An aspartate on a helix, next to an exposed valine, gives this site its character: a charge and a hydrophobic surface side by side. The target is an HTH hxlR-type domain-containing protein from Stappiaceae, and the binder is an antibody Fv. All structures and outcomes are computed rather than measured, with each effect reflecting how a predictive model rates the interface.

Target: MDTVRKSGPKLVKDVYGCHPGCAVEAALSLIDGKWKGVILFLLMEKEVMRFNEFQKALPDITQRILTAQLRSMEADGLIVRTVYPVVPPKVEYQLTDLGVSLSPVVKALARWGNENKTLWPKGFKRDSHLQQAG

Starting design: VH: QVQLVQSGAEVKKPGASVKVSCKGSGYTIEYRYTHWVRQAPGQRLEWIGEINPVLDKIKYNQKFKGRVTLTVDISASTAYMELSSLRSEDTAVYYCARAKSGGLRIFDIWGQGTLVTVSS VL: DVVMTQSPLSLPVTPGEPASISCRSSQSFVSDDSEQRLNWYLQKPGQSPQLLIYGLSDRFSGVPDRFSGSGSGTDFTLKISRVEAEDVGVYYCMQALHSPLTFGQGTKVEIK

This is the structural model for those sequences.
Amino acid sequence: MDTVRKSGPKLVKDVYGCHPGCAVEAALSLIDGKWKGVILFLLMEKEVMRFNEFQKALPDITQRILTAQLRSMEADGLIVRTVYPVVPPKVEYQLTDLGVSLSPVVKALARWGNENKTLWPKGFKRDSHLQQAG
Amino acid sequence: QVQLVQSGAEVKKPGASVKVSCKGSGYTIEYRYTHWVRQAPGQRLEWIGEINPVLDKIKYNQKFKGRVTLTVDISASTAYMELSSLRSEDTAVYYCARAKSGGLRIFDIWGQGTLVTVSS
Amino acid sequence: DVVMTQSPLSLPVTPGEPASISCRSSQSFVSDDSEQRLNWYLQKPGQSPQLLIYGLSDRFSGVPDRFSGSGSGTDFTLKISRVEAEDVGVYYCMQALHSPLTFGQGTKVEIK
Repeated sequence: MDTVRKSGPKLVKDVYGCHPGCAVEAALSLIDGKWKGVILFLLMEKEVMRFNEFQKALPDITQRILTAQLRSMEADGLIVRTVYPVVPPKVEYQLTDLGVSLSPVVKALARWGNENKTLWPKGFKRDSHLQQAG
Repeated sequence: QVQLVQSGAEVKKPGASVKVSCKGSGYTIEYRYTHWVRQAPGQRLEWIGEINPVLDKIKYNQKFKGRVTLTVDISASTAYMELSSLRSEDTAVYYCARAKSGGLRIFDIWGQGTLVTVSS
Repeated sequence: DVVMTQSPLSLPVTPGEPASISCRSSQSFVSDDSEQRLNWYLQKPGQSPQLLIYGLSDRFSGVPDRFSGSGSGTDFTLKISRVEAEDVGVYYCMQALHSPLTFGQGTKVEIK
């Protein structure tokens, strides 16, 4: 297990038998795709959200996709789903401790994104007032 | 075993400050809200405020705003409550409490309490 | 601030009999969630408070099923179906929806 591999142009494995970027790859696998990082950000700001509140905040997400994202994040232990046995049923989502632990990562992504708005995908809008201040 | 252990009793003069510590063990203190609550002799519990340093969230009961500061030393796993400009009415037992995981403002673990006595 | 008012403030009981504690809020818990963010704590003599009920009616881990919470609007109730000697202490309701968080005055339960 503690083998260090040296390769020329190939990746160098760490002492645990994985490539040098394994930790980054593992972290990204939990928040990959278009929506998981954004959902985490919303929960960091709002603390508790219901399904329709996600839909209002993210008007381009379909109900099917949102359901799949939330289910995946719950299975990964990032969020907890609470069902209240009332009529009609109420369902709320909140961060777990593990989900909270990703806050510095998500905030760093947001900070880097805000500092590099010229690289945003086409179709995103930029605030012209911020450009005047710069 | 999850627990919160608070610093010992303090006796202060009016106008001084006090800083109460609350060391968390058995969990990662900075991922949870830590709340502070006090109880003056023979009186009800009174909420002081809450802090989650990882989420950058701090909120104070307005009655204490300007006199209370909540902090967390992540490396020491210790939350602190500092109350300044002390008056005799601030004599109370001060508690820290942890918010339940996946719950909001539900206090599932409490410290043992710290008596702060303010007297001339 | 939301004022929480408990009654009775003192409740002497005979072991084995039921007990009921009322908690009333000065304003309705009207929000876009319906879980009624009301919690109950017990402070036994010489101890820190301990969680009994959260989210109106959910028992915390290890709390006996003789404890139950209910209510709606501004009126909330904690019931103990059969009081035992270990149940003595001061019971507090707390509203957890509006800042600042506020507690009731407490209800002292003691054995006759």

Numbering is sequential along each chain, without an antibody scheme.

## Trial 1: CDR-H2

Heavy-chain L55→F/D56→T ranks far lower than the starting design. Originally, L55 rests against target M44 and V100, and D56 forms a salt bridge with target K107. The variant cannot be placed reliably, so the bulkier ring, the missing charge or both may be responsible.

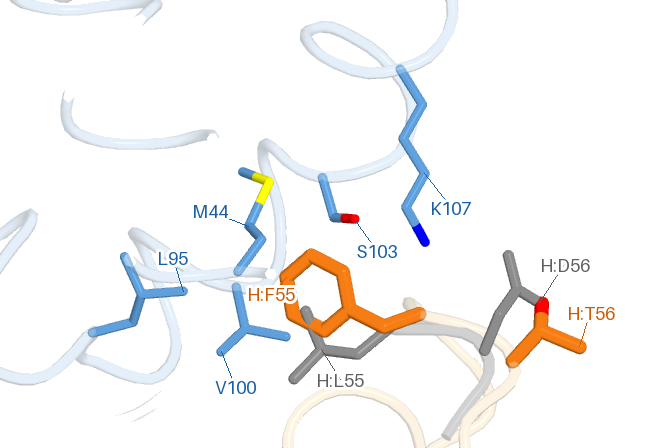
Heavy-chain L55→F/D56→T is overlaid on the earlier pose near target M44, V100 and K107, with old side chains gray, new ones orange and target residues blue. Dashes in these pictures mark polar contacts in a single prediction; the discussion ignores those that don't recur across predictions.

## Trial 2: CDR-H1, H2 and L1

With heavy-chain R32→A/L55→F/light-chain S34→G, predicted affinity is far lower, and no dependable pose emerges. Alanine cannot keep the salt bridge from R32 to target D97, while S34 has no lasting contact to lose. The recurring phenylalanine is suspect, but is not tested alone.

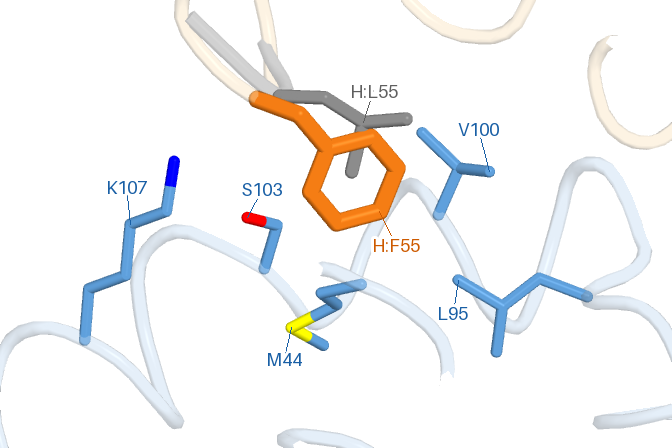
Heavy-chain L55→F is overlaid on the earlier pose beside target M44, L95 and V100.

## Trial 3: CDR-H2 and L1

Heavy-chain V54→G/light-chain E35→Q ranks higher and becomes the best design so far. Glycine gives up packing against target V100 and P104 and a backbone hydrogen bond to K107, but keeps the one to S103. Light-chain position 35 has no steady contact either way. Elsewhere, the heavy-chain G103 backbone gains a hydrogen bond to target Q94, suggesting a small resettling that either mutation could cause.

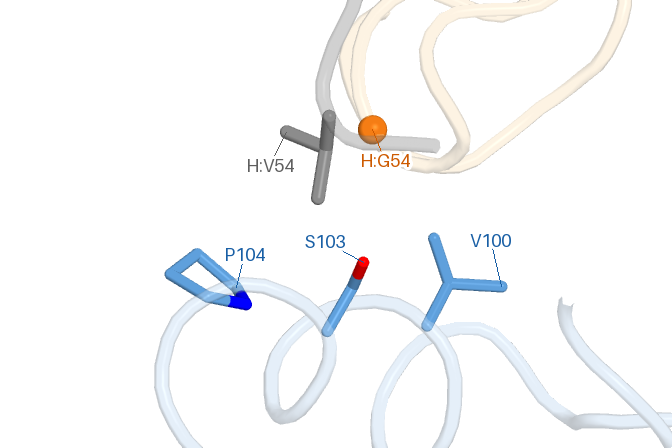
Heavy-chain V54→G is shown with target V100, S103 and P104.

## Trial 4: CDR-H1 and L1

Heavy-chain Y31→M/light-chain Q35→D scores far below the best design so far. The Y31 ring lies across target D97, V100 and S101, a surface that flexible methionine may cover poorly. With the variant's pose uncertain, the added acid could equally be at fault.

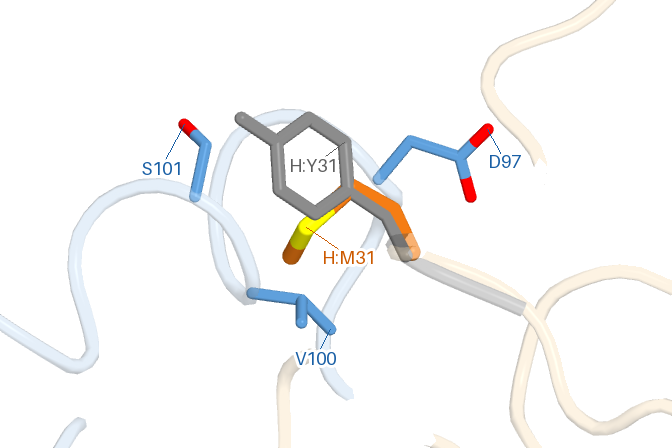
Heavy-chain Y31→M is overlaid on the earlier pose against target D97, V100 and S101.

## Trial 5: CDR-H1 and L1

Heavy-chain Y31→L/light-chain S34→N is predicted to destabilize the complex. Leucine meets the same target residues as tyrosine. Position 34 loses its glancing touch on target K90, which light-chain D33 now lies against. These contacts do not explain the decline, though a flat ring may fit the helix better than a branched chain.

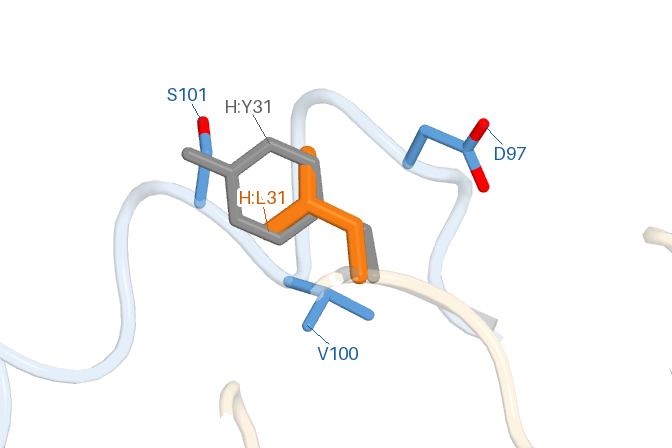
Heavy-chain Y31→L is shown against target D97, V100 and S101.

## Trial 6: CDR-H1, H3 and L1

Predicted affinity is higher with heavy-chain E30→T/L104→Y/light-chain Q35→I, and all three are carried forward. Tyrosine retains leucine's contact with target V48 and adds packing and a hydrogen bond with E47. Isoleucine, replacing an unengaged glutamine, settles against target R50, Y84, K90 and E92, whose ring and side-chain stems offer nonpolar surface. Heavy-chain position 30 still has no steady partner. Heavy-chain K57 also gains packing against target E45, and heavy-chain G103 a backbone hydrogen bond to target T82. The broader contact plausibly helps, but no single mutation can be credited.

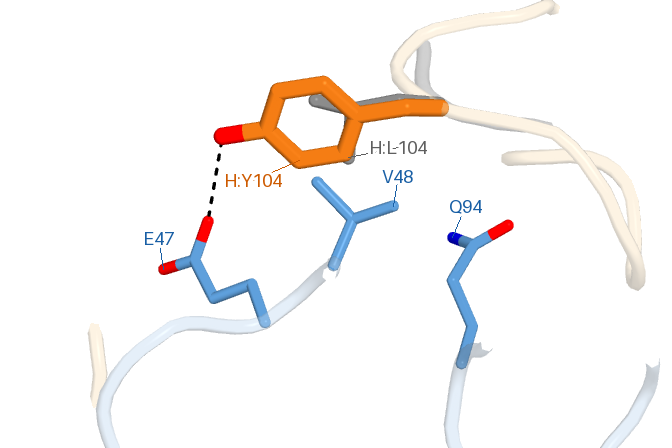
Heavy-chain L104→Y is shown with target E47, V48 and Q94.

## Trial 7: CDR-H2 and L1

Heavy-chain L55→V/light-chain D33→Y ranks far lower and yields no trustworthy pose. Valine may be too short to span target M44 and V100 as leucine does. Alternatively, tyrosine may crowd target R50 and K90, which D33 only grazes.

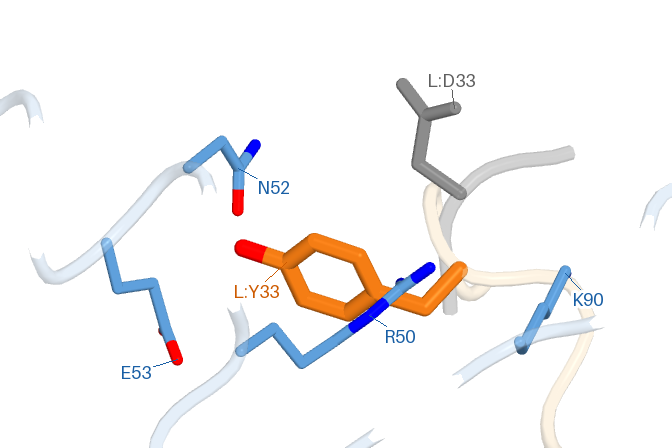
Light-chain D33→Y is overlaid on the earlier pose near target R50, N52 and K90.

## Trial 8: CDR-L2

Light-chain D58→N is predicted to stabilize the complex and is kept. Aspartate merely brushes target V83, Y84 and P85, whereas asparagine hydrogen-bonds to the V83 backbone. The two are nearly the same size, but the amide can donate a hydrogen bond to a backbone carbonyl, the likely source of the gain.

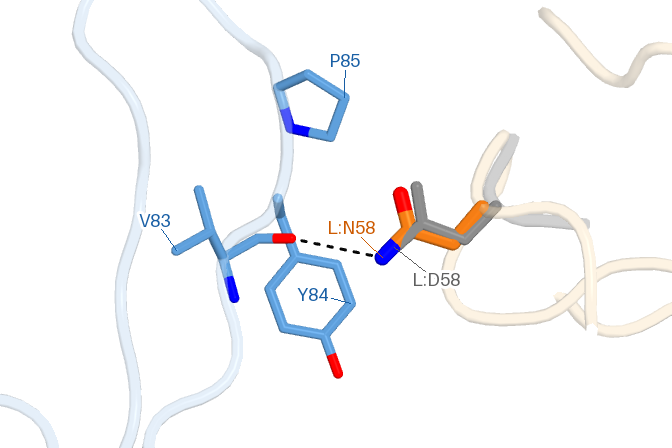
Light-chain D58→N is shown beside target V83, Y84 and P85.

## Trial 9: CDR-H1 and L1

Heavy-chain Y31→S/R32→K/light-chain D33→R scores far below the best design so far. Serine no longer reaches target S101, although lysine preserves the salt bridge to target D97. Light-chain D33 by now hydrogen-bonds to target N52 and has a backbone bond to R50; arginine keeps only the latter. Heavy-chain Y104 also loses target E47, and light-chain S34 its backbone bond to target K90, so the damage appears widely spread.

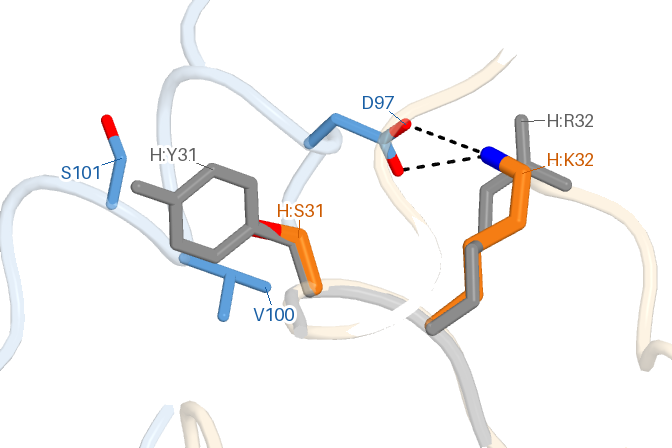
Heavy-chain Y31→S/R32→K is shown with target D97, V100 and S101.

## Trial 10: CDR-H1 and L2

For heavy-chain Y31→K/R32→Y/light-chain G55→W, predicted affinity is far lower. The heavy-chain mutations replace both the ring lying on the target helix and the charge paired with target D97. Tryptophan adds great bulk where glycine skims target Y84. Without a reliable pose, each remains a possible cause.

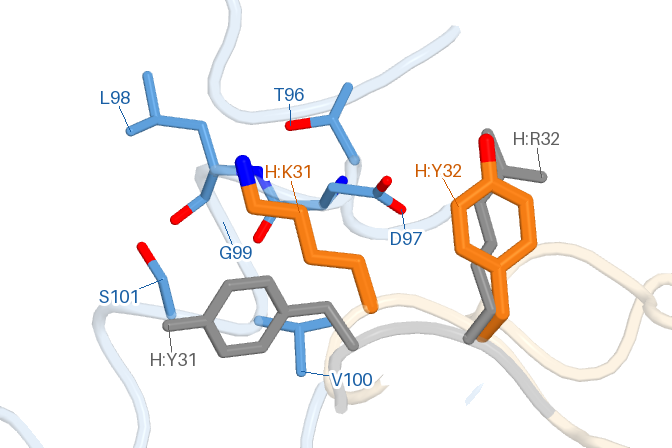
Heavy-chain Y31→K/R32→Y is overlaid on the earlier pose near target D97, V100 and S101.

## Trial 11: CDR-H3

Heavy-chain G103→P ranks far lower, and the antibody's placement becomes uncertain. Glycine makes backbone hydrogen bonds to target strand residues T82 and Q94. Proline lacks an amide hydrogen and restricts backbone angles, so it probably cannot reproduce this arrangement.

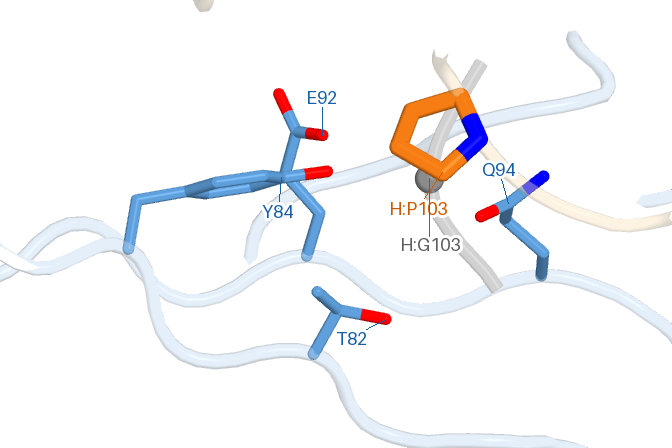
Heavy-chain G103→P is shown with target T82, Y84, E92 and Q94.

## Trial 12: CDR-H3 and L1

Heavy-chain S101→P/Y104→P/light-chain I35→E is predicted to destabilize the complex greatly. Position 101 is marginal before and after. P104 keeps target V48 but loses E47, and glutamate trades isoleucine's packing against target Y84 and K90 for a faint touch on K90. Hydrogen bonds to target T82 and V83 also disappear. New contacts, including a salt bridge from heavy-chain R105 to target E47, evidently fail to compensate.

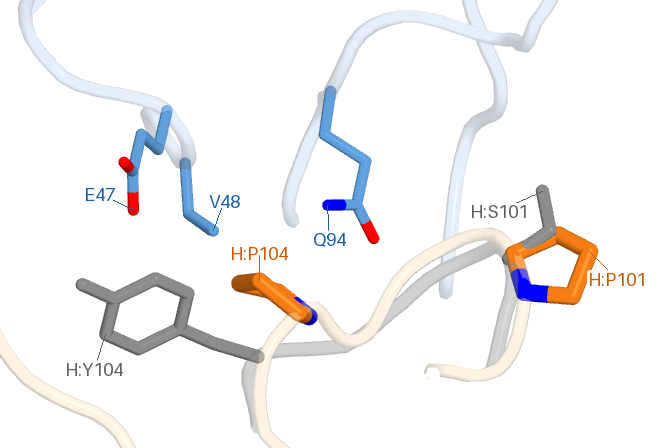
Heavy-chain S101→P/Y104→P is shown near target E47, V48 and Q94, with the old binder overlaid on the new pose.

## Trial 13: CDR-L1

Light-chain R37→Y scores below the best design so far. A salt bridge with target E92 becomes a hydrogen bond, suggesting that this acid prefers a charged partner. The effect also travels: heavy-chain Y104 loses target E47, and light-chain S34 its backbone bond to target K90.

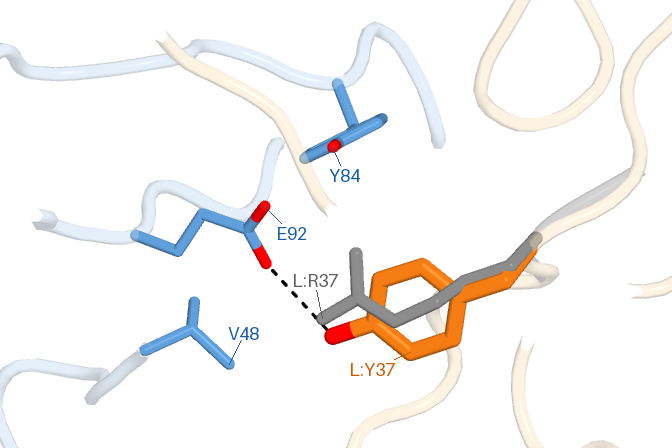
Light-chain R37→Y is shown with target V48, Y84 and E92.

## Trial 14: CDR-H1 and L2

Predicted affinity is lower with heavy-chain R32→S/light-chain N58→G. Serine scarcely reaches target D97, ending the salt bridge, and glycine loses the hydrogen bond to target V83. Heavy-chain G54 also lets go of target S103. Light-chain L56 and S57 pick up target V86 and P85 respectively, apparently too little in exchange.

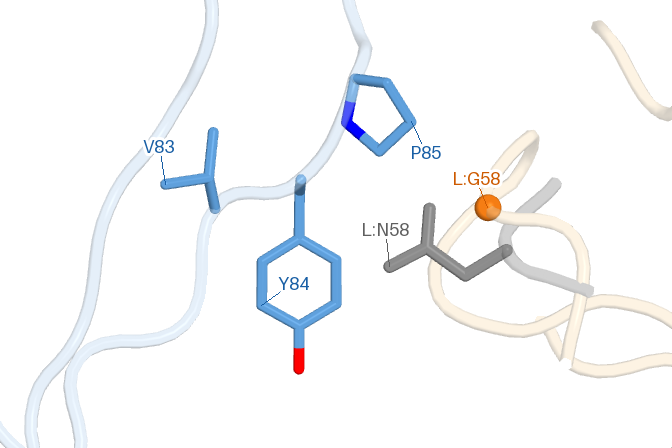
Light-chain N58→G is shown beside target V83, Y84 and P85.

## Trial 15: CDR-H1 and H3

Heavy-chain Y31→R/G102→Q/Y104→M ranks far lower. Arginine keeps the same helix partners as Y31, and the formerly marginal position 102 now engages target Q94, L95 and V100. Methionine, however, loses target E47 and only brushes V48, while heavy-chain G103 loses its backbone bonds to target T82 and Q94. Disturbing CDR-H3 may cost more than the new contacts return, though the arginine could contribute.

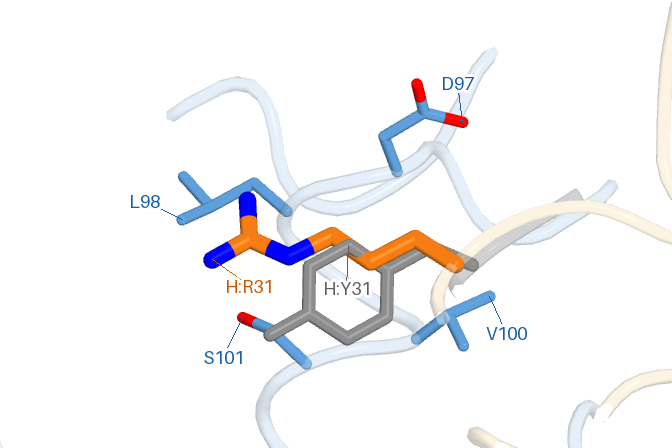
Heavy-chain Y31→R is shown against target D97, V100 and S101.

## What the target wants

The best design overall comes from trial 8 and ranks far higher than the start. It carries heavy-chain E30→T/V54→G/L104→Y and light-chain E35→I/D58→N.

Final design: VH: QVQLVQSGAEVKKPGASVKVSCKGSGYTITYRYTHWVRQAPGQRLEWIGEINPGLDKIKYNQKFKGRVTLTVDISASTAYMELSSLRSEDTAVYYCARAKSGGYRIFDIWGQGTLVTVSS VL: DVVMTQSPLSLPVTPGEPASISCRSSQSFVSDDSIQRLNWYLQKPGQSPQLLIYGLSNRFSGVPDRFSGSGSGTDFTLKISRVEAEDVGVYYCMQALHSPLTFGQGTKVEIK

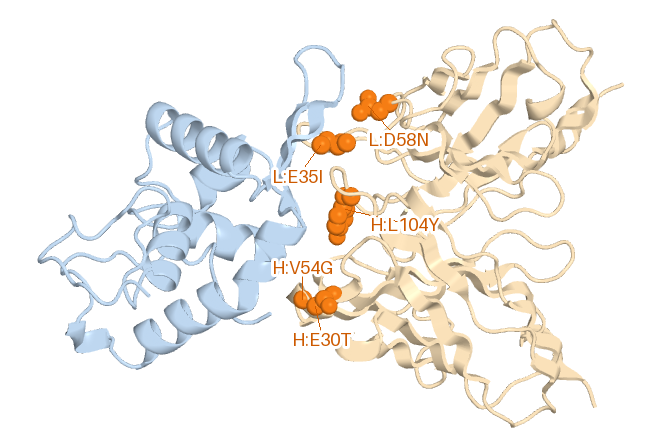
The final complex is shown with the target pale blue, the binder pale orange and side chains that differ from the start as orange spheres.

On the helices, the predictions favor an aromatic ring at heavy-chain 31 over target D97, V100 and S101, a positive charge at heavy-chain 32 for target D97, and leucine at heavy-chain 55 against target M44 and V100. A glycine suffices at heavy-chain 54. They also favor tyrosine at heavy-chain 104 for target E47 and V48, and a hydrophobic side chain at light-chain 35 against target Y84 and K90. All these preferences are inferred from combined mutations.

The clearest evidence, from single mutations, concerns the target's strands. There the predictions favor glycine at heavy-chain 103 for backbone bonds to target T82 and Q94, arginine at light-chain 37 opposite target E92, and a neutral hydrogen-bond donor at light-chain 58 for the target V83 backbone.

They disfavor proline at heavy-chain 103 and loss of the charge at light-chain 37. With less certainty about individual causes, they also disfavor replacing heavy-chain Y31, resizing heavy-chain L55, leaving target D97 unpaired, and placing an acid at light-chain 35 or a bulky residue at light-chain 33.